# Fitting a minibinder to a Hafnia alvei fimbrial protein

The type 1 fimbrial protein of Hafnia alvei offers a long hydrophobic groove between two strands, with polar and charged residues along its rim. The starting design, a 94-residue minibinder, laid a strand in this groove and rested two helices and a loop beside it.

Target sequence: MNGSILDTACAISIDSQNQTIEMAAVPMSNIERDGVGPEQLFTIQLINCTLTPVTLGRPDWSHFQMTFTGATANDGELFSVVGDAQGLGLSIVDNWGNRVIPGQPMVAQPLHAGNIRLNYRLRLEANHQHLKPGDYQSVIRFNMDYY

Starting binder: SPKARASSGENGEDGNTGEGEILIFINHDEDEDPEFLKKFAYYEAKVLYYAGLPATDENDRMLRYYERQFQALLRKNRLERRRKRKERERLERQ

Folding the sequences together gives this model.
Amino acid sequence: MNGSILDTACAISIDSQNQTIEMAAVPMSNIERDGVGPEQLFTIQLINCTLTPVTLGRPDWSHFQMTFTGATANDGELFSVVGDAQGLGLSIVDNWGNRVIPGQPMVAQPLHAGNIRLNYRLRLEANHQHLKPGDYQSVIRFNMDYY
Amino acid sequence: SPKARASSGENGEDGNTGEGEILIFINHDEDEDPEFLKKFAYYEAKVLYYAGLPATDENDRMLRYYERQFQALLRKNRLERRRKRKERERLERQ
């Protein structure tokens, strides 16, 4: 260990760092009709946020920026799923309606001290292939940058 | 006290990082149990209600409680639907 100190504006809560999300089921005919399936709220909690960096001489933290990454489908528009089923992918939308582009940082948000709750909606979407019932799963990773 | 990442490496990169991982389970089938739909509507409404409130300690505690209840309901439903599908497939194979 080189003994260096990381200077970050917030911690990410333990419950947020590793989440398991069960998606709601809906009839496949609804997804075929609408092109979308259920939405599932999830949150990421930033805790103990401070604007004053530990590192002397560094400017105060002012913004944060979220990036979601994972395997993709539909020309990078959706997160892919794996398993028995076909015809579906996942999207994520933030609380203001901004759609996540996998691997691309989202718009930076202003930071404030204390705790910050980030609300997202995970959405199941048809990906223009024949829908097939079954079990499937996905892994989506995220990272925060502070400025 | 210092906050070092567990891995060796890139101190001072872009000034910070925070990371996490989301594992998502999906089950999709044609049939839904009416009792499940009733409970679904109840817990979904509770989760949405508390997610819309200011992020106080009390509101976050209530949100986490209802999120856990909702997730437990959804997990139970997924496992039951999987079980029914496997039985159906077994009967078709004889």

All structures and binding effects here were computed rather than measured, and may be mistaken. Each trial altered the parent, meaning the best binder up to that point.

## The strand's ends and the rim

Trial 1, A6P with T17I, was predicted to be harmless. Binder position 6 had no lasting contact either way. I17 reached target L6 and T8, which threonine had not, but with no clear benefit, so the parent stayed.

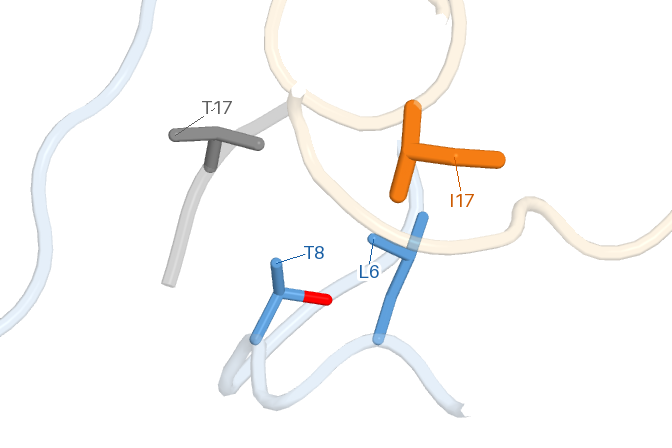
T17I beside target L6 and T8, with the old side chain gray (overlaid on the new pose), the new one orange and target residues blue. Dashes in these pictures mark polar contacts in a single prediction; the discussion ignores those that don't recur across predictions.

Trial 2, N27D with D60Y, was expected to help, and both changes were kept. Binder position 27 traded a hydrogen bond to target D135 for an awkward meeting of negative charges. Position 60 gave up a salt bridge to target R117, but the tyrosine hydrogen-bonded to target S13 and S16 and lay against S13 and Q45. Tyrosine seems the likelier contributor, though neither change was tried alone.

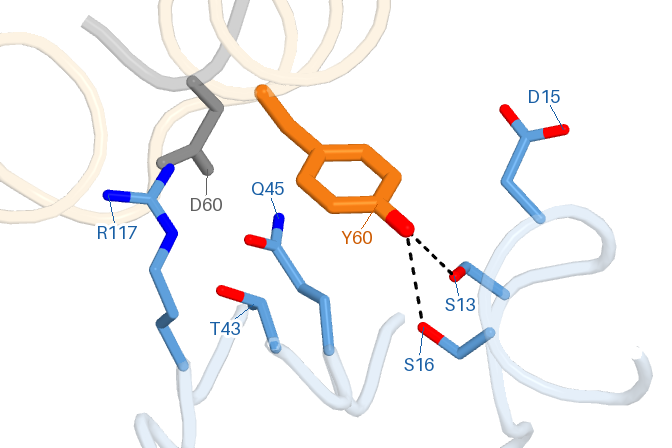
D60Y among target S13, S16, Q45 and R117.

Trial 3, H28D with A55F, gave a large predicted loss and was dropped. In the parent, H28 rested on target M28 and P133, while A55 sat against target N115 and R117. The variant could not be placed reliably, so the new charge, the added bulk or both may have been responsible.

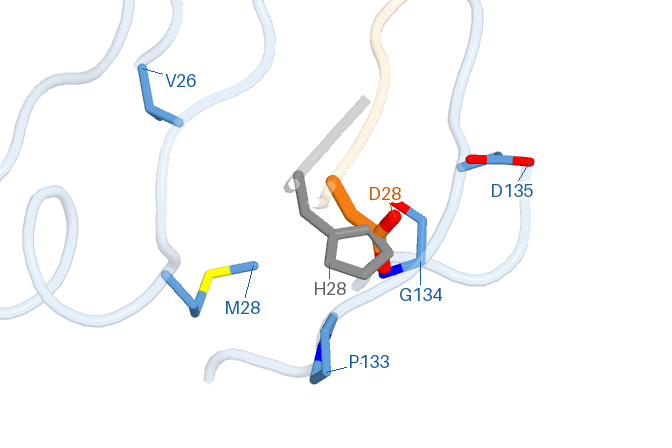
H28D near target M28, P133 and D135.

Trial 4, R64K with R78Q, made the design much less likely to bind, by the model, and was discarded. Binder R64 had formed a salt bridge with target D15, and R78 with target E22. Lysine keeps the charge with less reach, and glutamine removes it. Those pairings may have suffered, but the variant's position was too uncertain to tell.

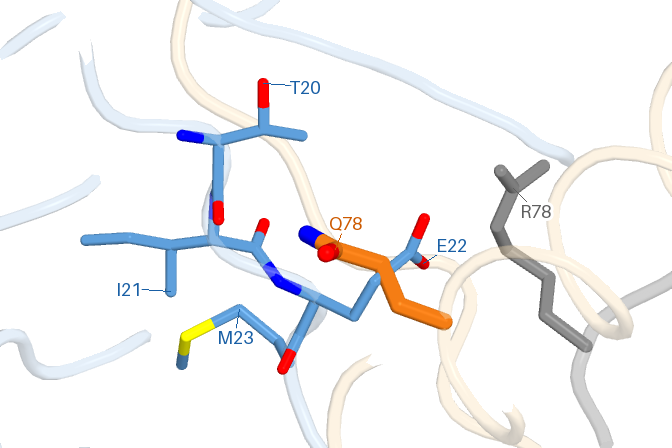
R78Q, overlaid on the parent's pose, near target E22 and its neighbours.

## The groove and its edge

Trial 5, I22F with I24F, was predicted to be helpful and became the parent. Both isoleucines had pointed into the groove, and with phenylalanines the strand slid along by two residues. Binder F22 took over the backbone bond to target S138, its ring against I21, F42, L122 and I140. Binder F24 paired with target Y136 and also touched M23 and L90. The rings may fill the groove better, but their effects cannot be separated from each other or from the shift.

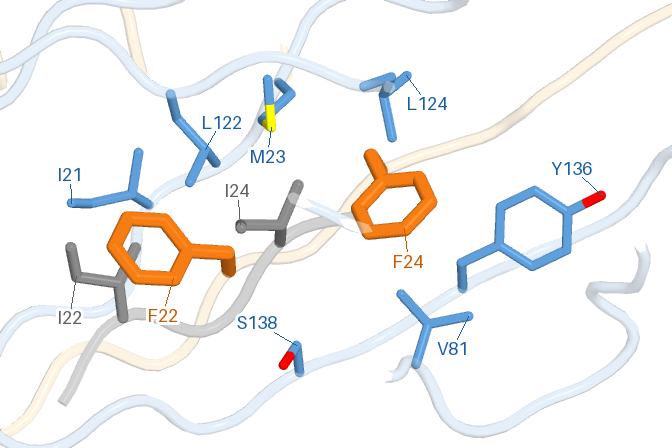
I22F and I24F among target I21, M23, L122 and Y136, with the old binder overlaid on the new pose.

Trial 6, G20I, brought a predicted gain and was carried forward. Glycine had offered only a backbone hydrogen bond to target I140. Isoleucine kept it and nestled among target Q19, I21, F42 and F142. A branched hydrophobic side chain suits a strand, and here it probably filled space that glycine had left empty.

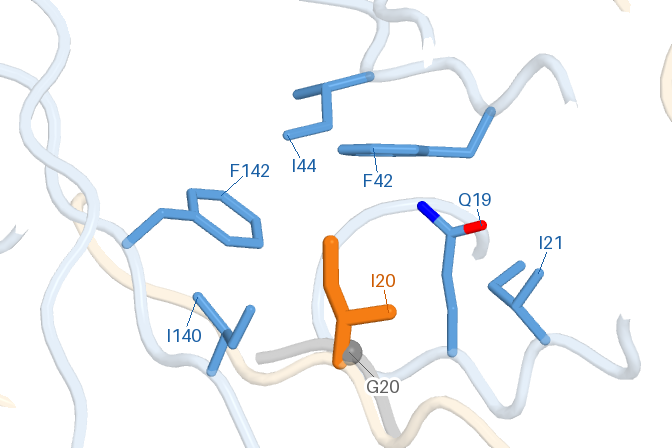
G20I surrounded by target Q19, I21, F42 and F142.

Trial 7, F25L, was expected to make little difference and was not kept. Leucine preserved the backbone bond to target V26 and the contacts with G134 and D135, and also touched A25. The ring appeared dispensable.

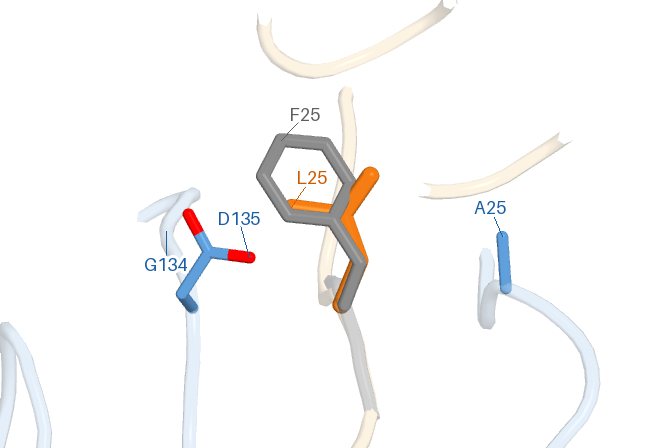
F25L next to target A25, G134 and D135.

## The binder's loops and polar contacts

Trial 8, S8H with L53W, was predicted to be harmless, leaving the parent in place. Binder S8 had only grazed target N143, and histidine found no lasting partner. Position 53 bonded to target R117 through its backbone, which tryptophan could also do.

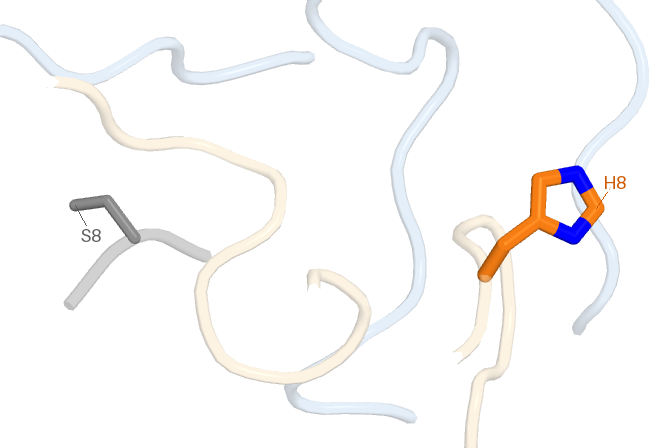
S8H, with the old binder overlaid on the new pose and no target residue near enough to draw.

Trial 9, A55I with T56Q, was expected to hurt badly and was rejected. Binder I55 still touched target N115, I116 and R117, but lost alanine's backbone hydrogen bonds to Q45 and N115. Position 56 lost its faint contact, and nearby D57 and Y60 lost bonds to target N115 and S13, respectively. A bulkier residue at 55 may have pushed the loop away, although T56Q could share the blame.

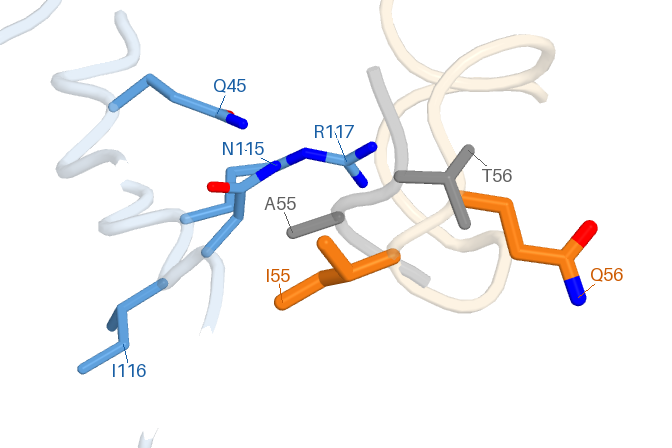
A55I and T56Q beside target Q45, N115, I116 and R117.

Trial 10, E19R with R64A, produced a large predicted loss and was dropped. Binder E19 had formed a salt bridge with target R141, and R64 with target D15. The changes would set like charges together at the first site and erase the pairing at the second. Either could matter, but no dependable structure emerged to show which.

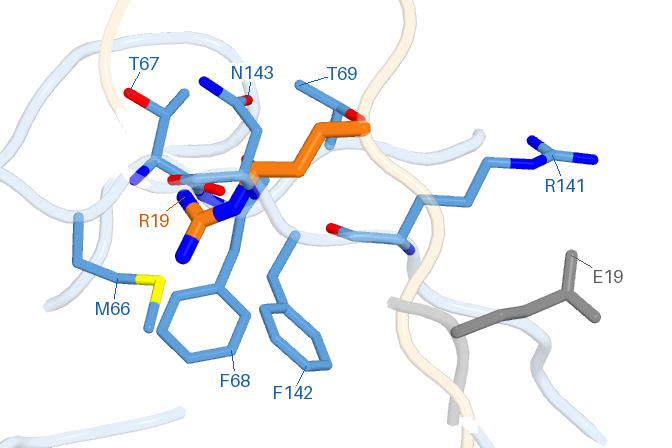
E19R, overlaid on the parent's pose, near target R141, F142 and N143.

Trial 11, A4K with F25D, left the design about as likely to bind, by the model, and the parent stood. Binder A4 had brushed target D7, whereas lysine lay near the like-charged target R58. Binder D25 sat close to acidic target D135 but kept its backbone bond to V26. A new salt bridge from binder R85 to target D135 may have offset the repulsion.

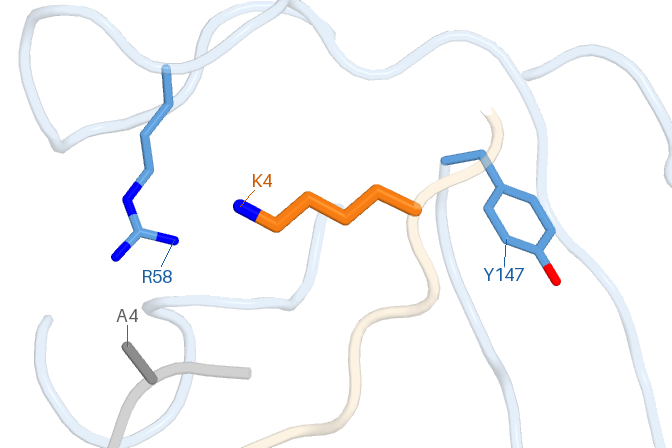
A4K near target R58 and Y147, with the old binder overlaid on the new pose.

Trial 12, Y50F, was predicted to be neutral and was not adopted. Tyrosine had only skimmed target R117, and phenylalanine made a backbone hydrogen bond to it. The hydroxyl apparently contributed little.

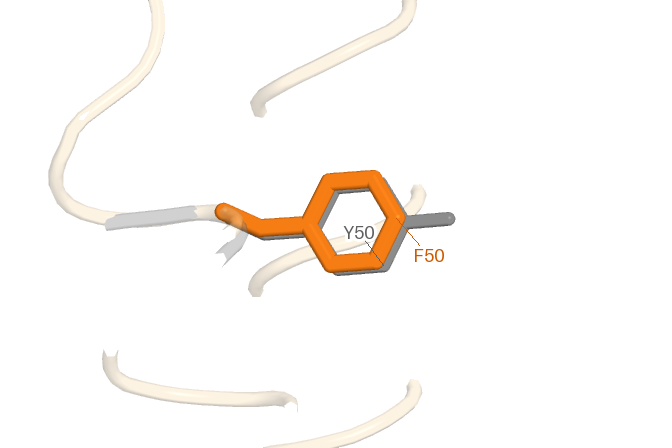
Y50F, with no target residue within drawing range.

## The groove and the flanking helix and loops

Trial 13, F22I with F25D, was expected neither to help nor to hurt, so the parent remained. Binder I22 held the backbone bond to target S138 and the contacts with L90, L122 and I140, while leaving I21 and F42 and reaching M23. Binder D25 again kept its bond to target V26. In this strand alignment, a nonaromatic hydrophobic residue seemed sufficient at 22.

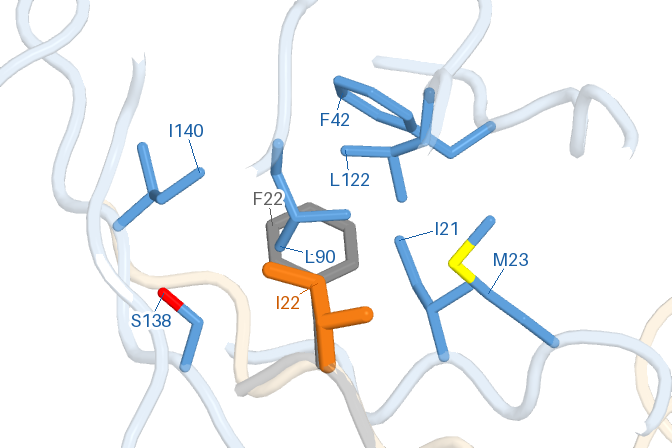
F22I among target I21, M23, F42, L90, L122 and I140.

Trial 14, E67L with L74F, showed no predicted gain or loss and was set aside. Leucine could not make binder E67's hydrogen bond to target T43. Binder F74 kept the contacts with target E22, M23 and A24 and added Q40. The effects may have been small, or may have cancelled.

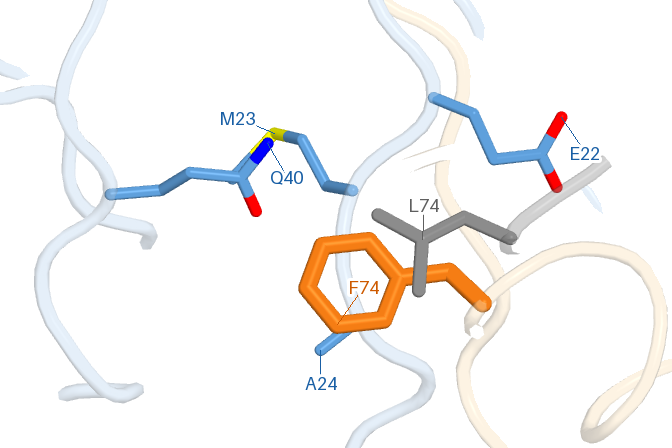
L74F against target E22, M23, A24 and Q40.

Trial 15, A6L with A55R, was predicted to be very harmful and was discarded. Binder position 6 lost only glancing contacts with target L6 and Y146. Binder R55 bonded to the backbone of target N115, but alanine's bond to Q45 disappeared, as did binder Y60's bonds to target S13 and S16. This again suggested crowding at 55, without isolating it.

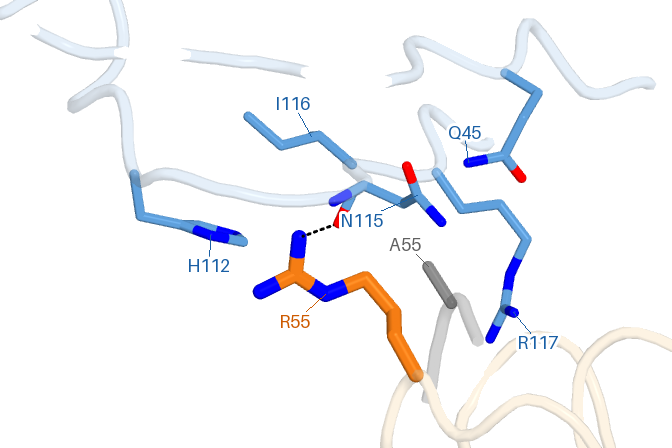
A55R near target Q45, N115, I116 and R117.

Trial 16, F24N, made the design less likely to bind, by the model, and was rejected. The ring had touched target M23, V81, L90, L124 and Y136. Asparagine kept the backbone bond to Y136 and added a hydrogen bond to M23, but no longer reached V81, L90 or L124. Binder F25 also lost its bond to target V26. A small polar side chain was probably a poor match for this oily pocket.

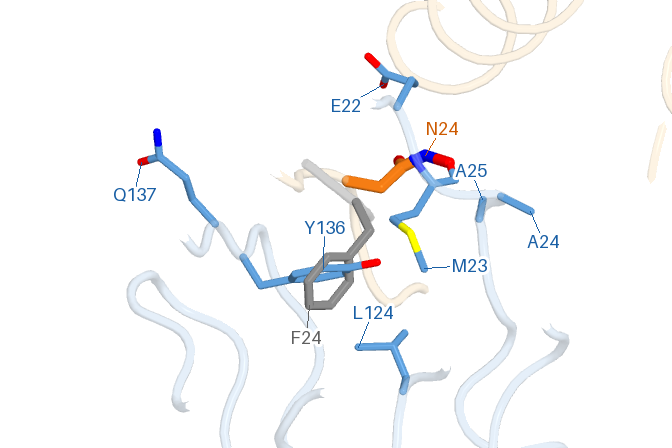
F24N beside target M23, L124 and Y136.

Trial 17, A4R with D29I, was predicted to be harmless and was not kept. Binder position 4 went from brushing target D7 to lying against target R58, despite their like charges. Isoleucine removed binder D29's hydrogen bonds to target S29, while binder R75 gained a salt bridge to target E22. Neither changed position seemed decisive.

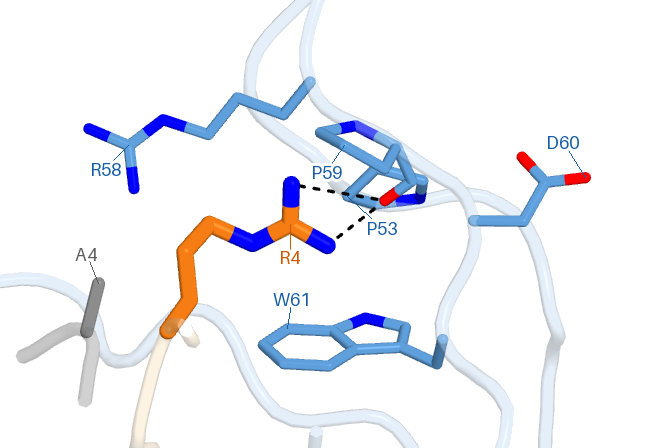
A4R near target R58, P59 and W61, with the old binder overlaid on the new pose.

## The whole interface

The best design came from trial 6 and carried G20I, I22F, I24F, N27D and D60Y. By the model, it was far more likely to bind than the start, and its interface was predicted with confidence.

Final binder: SPKARASSGENGEDGNTGEIEFLFFIDHDEDEDPEFLKKFAYYEAKVLYYAGLPATDENYRMLRYYERQFQALLRKNRLERRRKRKERERLERQ

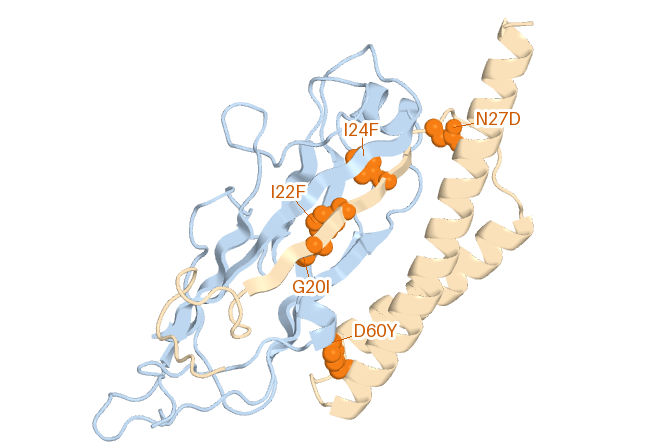
The final complex, with the target pale blue, the binder pale orange and side chains that differ from the start as orange spheres.

The predictions favor a binder strand that pairs its backbone with both edges of the groove and points hydrophobic side chains inward from positions 20, 22, 24 and 26. They prefer isoleucine to glycine at 20, accept phenylalanine or isoleucine at 22, and prefer phenylalanine to polar asparagine at 24. Position 25 is more forgiving, probably because it acts mainly through its backbone.

Along the rim, they favor keeping a small alanine at binder position 55, tyrosine at 60, and binder E19, R64 and R78 opposite target R141, D15 and E22, respectively. These preferences all rest on paired changes and are less certain. By the model, the things to avoid are a small polar residue in the groove, extra bulk at 55 and disruption of those salt bridges.